# Designing an antibody Fv against a bacterial DUF86 domain-containing protein

Target, a bacterial DUF86 domain-containing protein: MELLQKLKLLEENISILENIKEHVKLEDITANKRYEWELRYGLFESIQIIIDVSCKVTSYYNLGNPKNYRECIELLGKFNYINASHIKKYISMIGLRNLLIHEYATIDSEKLYDFLNSIDDFKNFIEEIRSNI

Starting Fv, with heavy (HC) and light (LC) variable domains each numbered sequentially: VH: EVQLQESGPSLVKPSQTLSLTCSVTGDSITNHQLSWIRKFPGNKLEYMGYIPSPRNIFYHPSLKSRISITRDTSKNQYYLQLNSVTTEDTATYYCARDALYYWGQGTSVTVSS VL: DIVLTQSPATLSVTPGDSVSLSCRASQSALSFLHWYQQKSHESPRLLIKYASTLHSGIPSRFSGSGSGTDFTLSINSVETEDFGMYFCQQFWEKPLTFGGGTKLEIK

Backbone model:
Amino acid sequence: MELLQKLKLLEENISILENIKEHVKLEDITANKRYEWELRYGLFESIQIIIDVSCKVTSYYNLGNPKNYRECIELLGKFNYINASHIKKYISMIGLRNLLIHEYATIDSEKLYDFLNSIDDFKNFIEEIRSNI
Amino acid sequence: EVQLQESGPSLVKPSQTLSLTCSVTGDSITNHQLSWIRKFPGNKLEYMGYIPSPRNIFYHPSLKSRISITRDTSKNQYYLQLNSVTTEDTATYYCARDALYYWGQGTSVTVSS
Amino acid sequence: DIVLTQSPATLSVTPGDSVSLSCRASQSALSFLHWYQQKSHESPRLLIKYASTLHSGIPSRFSGSGSGTDFTLSINSVETEDFGMYFCQQFWEKPLTFGGGTKLEIK
Repeated sequence: MELLQKLKLLEENISILENIKEHVKLEDITANKRYEWELRYGLFESIQIIIDVSCKVTSYYNLGNPKNYRECIELLGKFNYINASHIKKYISMIGLRNLLIHEYATIDSEKLYDFLNSIDDFKNFIEEIRSNI
Repeated sequence: EVQLQESGPSLVKPSQTLSLTCSVTGDSITNHQLSWIRKFPGNKLEYMGYIPSPRNIFYHPSLKSRISITRDTSKNQYYLQLNSVTTEDTATYYCARDALYYWGQGTSVTVSS
Repeated sequence: DIVLTQSPATLSVTPGDSVSLSCRASQSALSFLHWYQQKSHESPRLLIKYASTLHSGIPSRFSGSGSGTDFTLSINSVETEDFGMYFCQQFWEKPLTFGGGTKLEIK
């Protein structure tokens, strides 16, 4: 129940991010801080849901004792809850999440906008988890 | 490029076991989802099951008591076994990989006396 | 079980027409729905994933829309190579299920 609620929230976020990708241009992000905030938070929350789900599935099914977010994702791949060939992409999302929180002054608008190209990876995560829980 | 090829008998008698092989070329089956699907006369599709699954192989509930999906990574093959077949198991059987992104050509199986 | 009902069962069109195929779910599948095409004597192929995402290599005349219980596959300007069967499939709830199909045929 709680896992499915998190996946539903991620689906809602994906829908919003797709709308941004279709209707908001890079120029709008650089010119309007509200669009930038919207994009930043949407990406952050989506990645945080992926991390939270990964670690919760790991705990619920007793897959191991992960020491960090990366190990949660690695254990999911090891036990076939997600596609092992996608592990590297899901782990790279942790890096983006850390940039959004800790190094926010160093992310330019173009780099932030380019992360909209990761929406398909968010979709893959939902499908893979849902198929296996 | 990845190719999947089904092989096995085209005719099976009722109460016997249907055994099919999926041979995969162009890529390893290791770390990939491996599925079996069938299409009945009248164009109805059924997702029979897949491996690997975290806890178990996923099987369609109506088939759970008589289906087995297994693999041999050294031969790059995976297999379908369906026990106690009836005429209602007459269908075209497909193997597929990676959430049905890659499909085999299909093999027609008739269950008849 | 989520039952997927496709309509119409058969759709007769002339090349160049634009068409819409319906898939209705008995309960919400959210956006976890895929569309497949199967031409005569061929294997099915994936067209649309996650209700609206065009699969790599699929012509842009294909598009998908909808969520929840109502889904639509649209083909803008049907080409002769598009005739065949179309199936929807949901991944939200086990067992994974397919729709009954829509046959797209030449008028």

All structures here are models, and their effects on binding are computed rather than measured.

## The CDR1 loops and HC CDR2

The first variant changes L to N at position 30, in LC CDR1, and the result is a large predicted loss. L30 lies against K8 and E11 on a target helix. With the polar asparagine there, the complex cannot be modelled reliably, so leucine may be supplying useful nonpolar contact with the stems of those charged side chains.

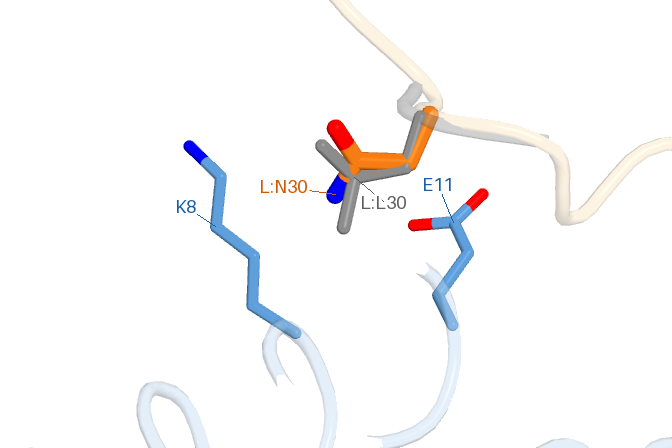
LC L to N at position 30 beside target K8 and E11, with the old side chain gray, the new one orange and target residues blue. Each close-up shows one of several predicted models, with close polar atoms joined by dashes; the text counts only contacts that most of the models share.

Next come P to N at position 52 and P to K at position 54 in HC CDR2, with F to V at position 32 in LC CDR1. Predicted binding is sharply reduced. Originally, P52 grazes target N80 and N132, P54 rests on N80 and Y81, and F32 meets I126. Replacing both prolines could loosen the loop, but no dependable structure shows which edit matters.

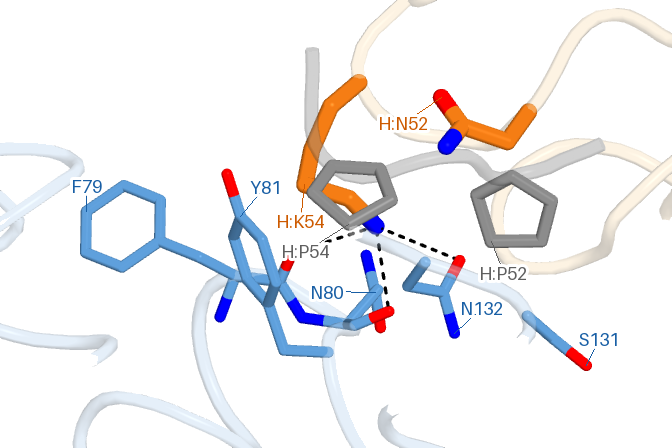
HC P to N at position 52 and P to K at position 54, with target F79, N80, Y81, S131 and N132.

L to M at LC position 30 comes out behind in the prediction. Methionine is nonpolar too, but longer and more flexible, and its placement against target K8 and E11 is uncertain. Hydrophobicity alone does not seem to be enough.

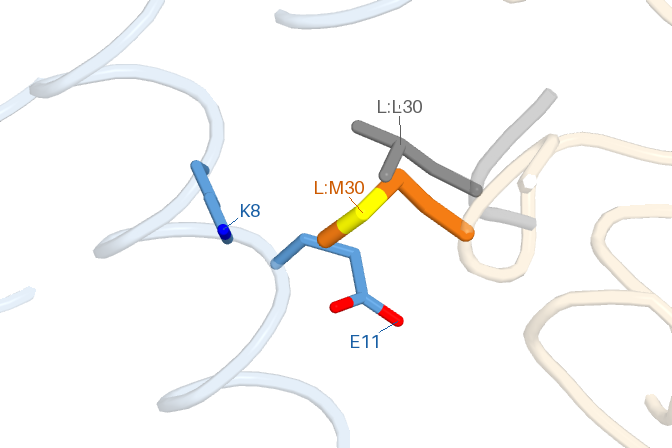
LC L to M at position 30, with target K8 and E11.

Another variant combines Y to T at HC position 50 with L to Y at LC position 30 and S to N at LC position 31. It is predicted to be very harmful. Besides replacing L30, it removes side chains that hydrogen-bond to the target: HC Y50 to the backbone of S131, and LC S31 to E11. The new arrangement is unresolved, and no single edit can be blamed.

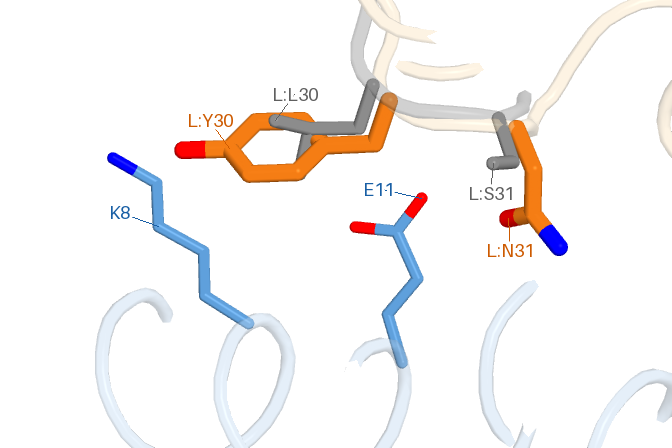
LC L to Y at position 30 and S to N at position 31, overlaid on the earlier pose with target K8 and E11.

Changing N to F at position 31, in HC CDR1, is predicted to destabilize the complex strongly. N31 sits against target A84. A bulky ring may not fit there, though the variant's model is too uncertain to tell.

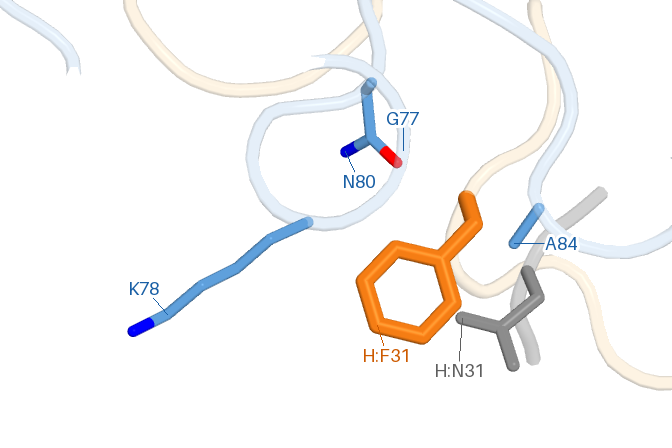
HC N to F at position 31, with target G77, K78, N80 and A84.

## The CDR2 loops and HC position 31

Y to Q at position 50, in LC CDR2, brings a large predicted gain. Tyrosine leans on target K123. Glutamine keeps that contact and adds a hydrogen bond to E127, suggesting that a flexible amide suits this charged helix face. Across the interface, HC N31 leaves target A84 for N80, forming a backbone hydrogen bond, and HC P52 settles against S131. This variant becomes the working design.

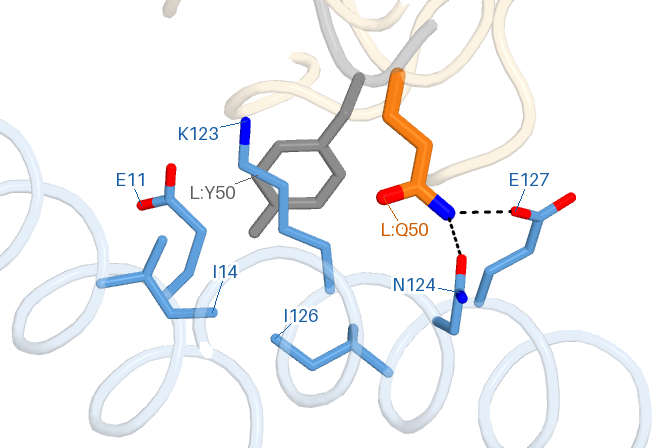
LC Y to Q at position 50, with target E11, I14, K123, N124, I126 and E127.

With N to D at HC position 31, the variant falls far behind in the prediction. The charged aspartate gives up target N80 and sits against A84. HC T30 picks up a backbone bond to N80, but HC P52 loses S131, and HC S53 loses both N80 and its bond to N132. A small chemical change appears to unsettle the neighboring loop.

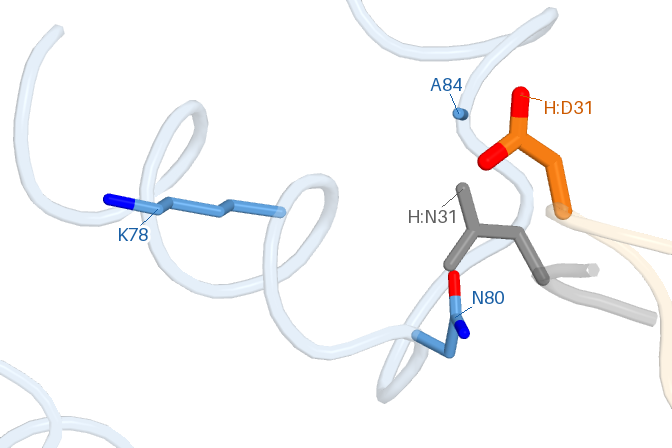
HC N to D at position 31, with target K78, N80 and A84.

F to I at position 58, in HC CDR2, is predicted to be harmless but no help. The ring rests on target N132, whereas isoleucine only brushes S131. That ring contact seems dispensable, and the working design keeps F58.

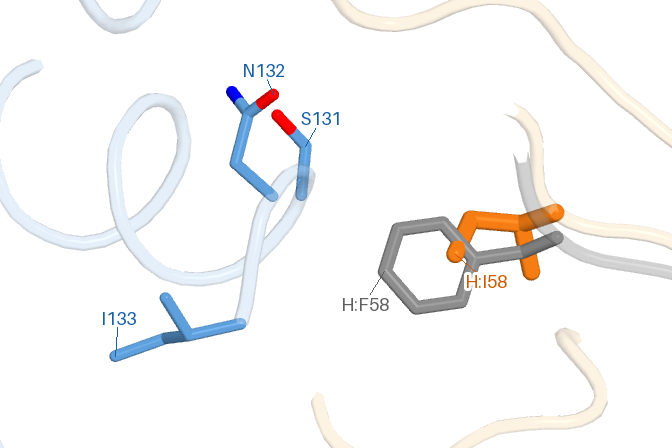
HC F to I at position 58, with target S131, N132 and I133.

## The CDR3 loops and LC position 30

A to P at position 99 in HC CDR3 comes with L to V at LC position 30 and F to I at position 91 in LC CDR3. Together they give a large predicted loss. HC position 99 still skims target E127 and LC position 91 still lies against it, but the shorter V30 meets E11 without reaching K8. HC N31 and S53 also lose their bonds to target N80 and N132, respectively. The edits' separate contributions are unknown.

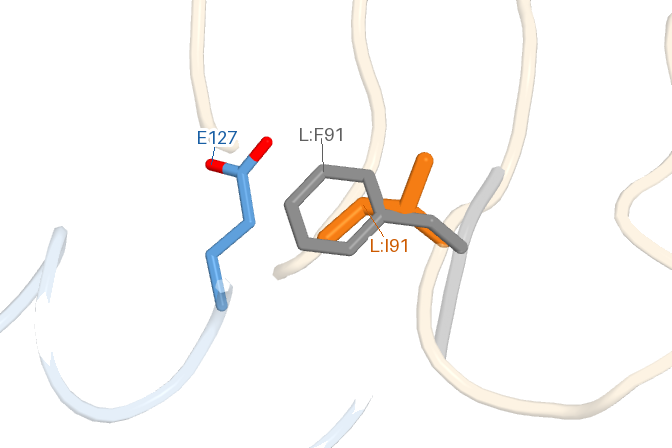
LC F to I at position 91, with target E127.

On its own, F to L at LC position 91 is predicted to be helpful. Both side chains sit against target E127, so the contacts do not explain the gain. L91 joins Q50 in the working design.

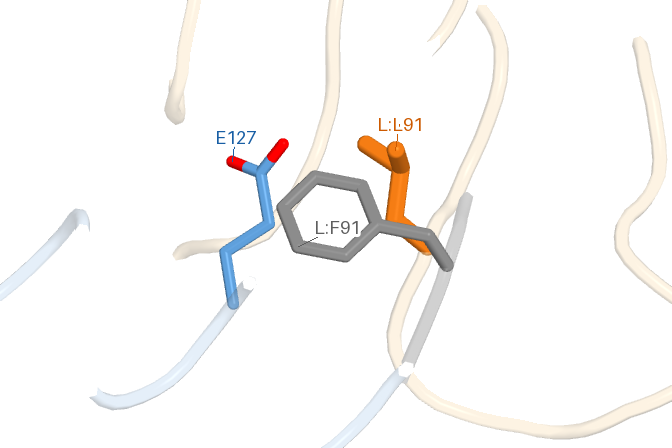
LC F to L at position 91, with target E127.

Predicted binding is reduced by L to I at LC position 30. Leucine now touches just target E11, while isoleucine reaches K8 as well, yet HC N56 loses its hydrogen bond to target N132. Extra local contact does not guarantee a better interface. Given the asparagine and methionine results, leucine's particular shape may be what counts.

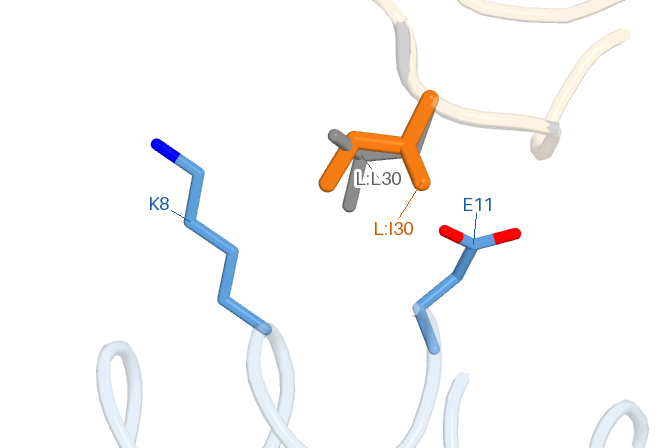
LC L to I at position 30, with target K8 and E11.

## LC positions 32 and 50, and HC position 52

The next variant carries N to L at HC position 31, L to F at LC position 30 and F to W at LC position 32. It is predicted to destabilize the complex severely. In the working design, HC N31 bonds to target N80, LC L30 touches E11, and LC F32 spans E11, I126 and E127. Larger neighboring rings might crowd the site, but no trustworthy model emerges to confirm it.

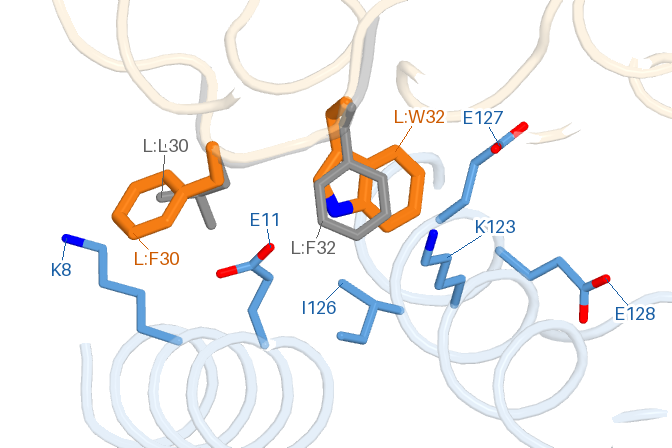
LC L to F at position 30 and F to W at position 32, overlaid on the earlier pose with target K8, E11, K123, I126, E127 and E128.

Q to E at HC position 33, P to I at HC position 52 and F to P at LC position 32 are together predicted to be very harmful. Beforehand, Q33 in HC CDR1 lightly touches target N80 and S131, while P52 makes a backbone bond to N80 and contacts S131 and N132. The variant has no reliable placement. The new charge, altered loop shapes and missing F32 ring are all possible causes.

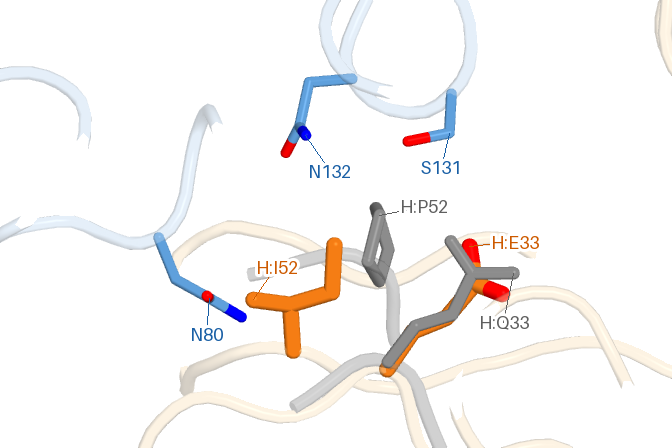
HC Q to E at position 33 and P to I at position 52, overlaid on the earlier pose with target N80, S131 and N132.

Q to Y at LC position 50 restores the starting residue and comes out behind in the prediction. Both residues contact target K123 and hydrogen-bond to N124, but only glutamine bonds to E127. HC N31 also slips from target N80 back to A84. This mirrors the earlier edit here and supports a role for the E127 bond.

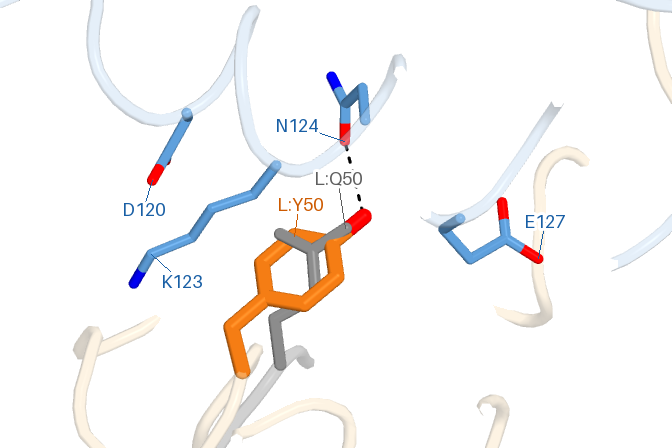
LC Q to Y at position 50, with target D120, K123, N124 and E127.

F to L at LC position 32 leaves predicted binding essentially unchanged. Leucine keeps target I126 and E127 but lets go of E11, while LC W92 gains contact with target L4. An aromatic ring appears optional here, though the edit is not carried forward.

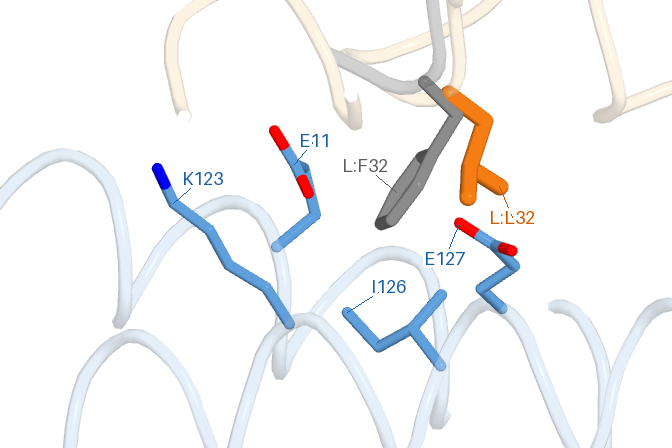
LC F to L at position 32, with target E11, K123, I126 and E127.

P to K at HC position 52, F to L at LC position 32 and L to F at LC position 91 together give a predicted gain, and all are kept. The binder shifts on the target. Where proline bonded to target N80 through its backbone, lysine hydrogen-bonds to the backbones of F79 and N80 and lies along Y81 and N132. Its long side chain and terminal amine plausibly suit exposed carbonyls where a helix gives way to a loop.

LC L32 now contacts target I126 and R130, and LC F91 meets E127 and R130. HC Q33 gains bonds to the target's S131 backbone and N132, while HC Y50 loses S131. Lysine is a tempting explanation, since L32 alone was neutral and F91 previously trailed leucine, but no variant isolates it.

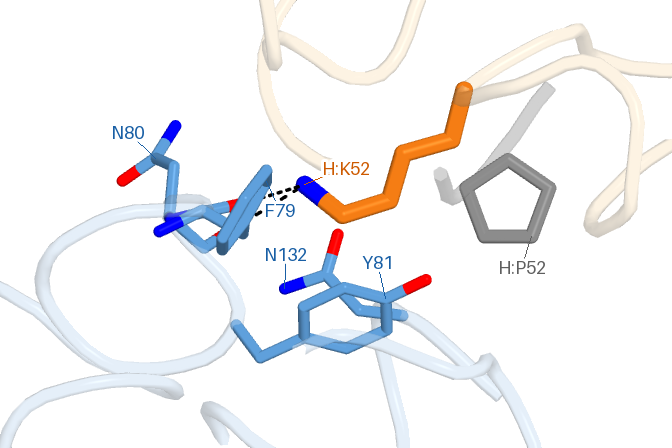
HC P to K at position 52, with the old binder overlaid on the new pose beside target F79, N80, Y81 and N132.

## The whole interface

That variant is the best overall, far ahead of the start in predicted binding and with a confidently modelled interface. It differs from the start only at HC K52, LC L32 and LC Q50.

Final design: VH: EVQLQESGPSLVKPSQTLSLTCSVTGDSITNHQLSWIRKFPGNKLEYMGYIKSPRNIFYHPSLKSRISITRDTSKNQYYLQLNSVTTEDTATYYCARDALYYWGQGTSVTVSS VL: DIVLTQSPATLSVTPGDSVSLSCRASQSALSLLHWYQQKSHESPRLLIKQASTLHSGIPSRFSGSGSGTDFTLSINSVETEDFGMYFCQQFWEKPLTFGGGTKLEIK

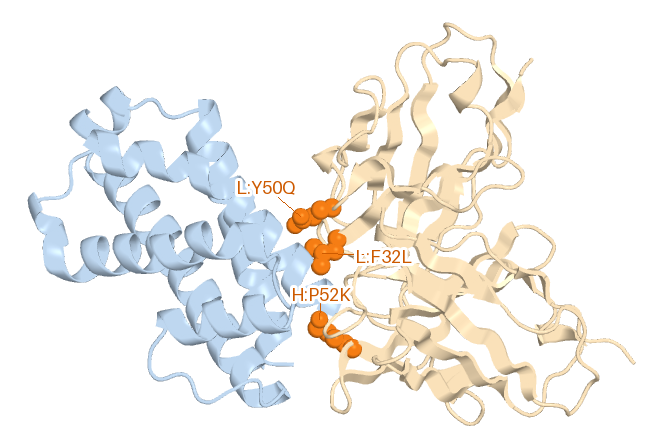
The final complex, with the target pale blue, the binder pale orange and side chains that differ from the start as orange spheres.

On the target helix carrying K123 and E127, the predictions favor glutamine over tyrosine at LC position 50. Hydrophobic side chains at LC positions 32 and 91, with LC W92, cover target I126, E127 and R130, and phenylalanine or leucine can serve at either position depending on context. Beside target K8 and E11, they favor keeping LC L30, next to the hydrogen-bonding S31.

Around target K78 to Y81, S131 and N132, the favored design offers polar partners, often to the backbone: HC N31, H32, Q33, N56 and K52, the last supported only in combination. The predictions argue against asparagine, methionine or isoleucine at LC position 30, and against phenylalanine or aspartate at HC position 31.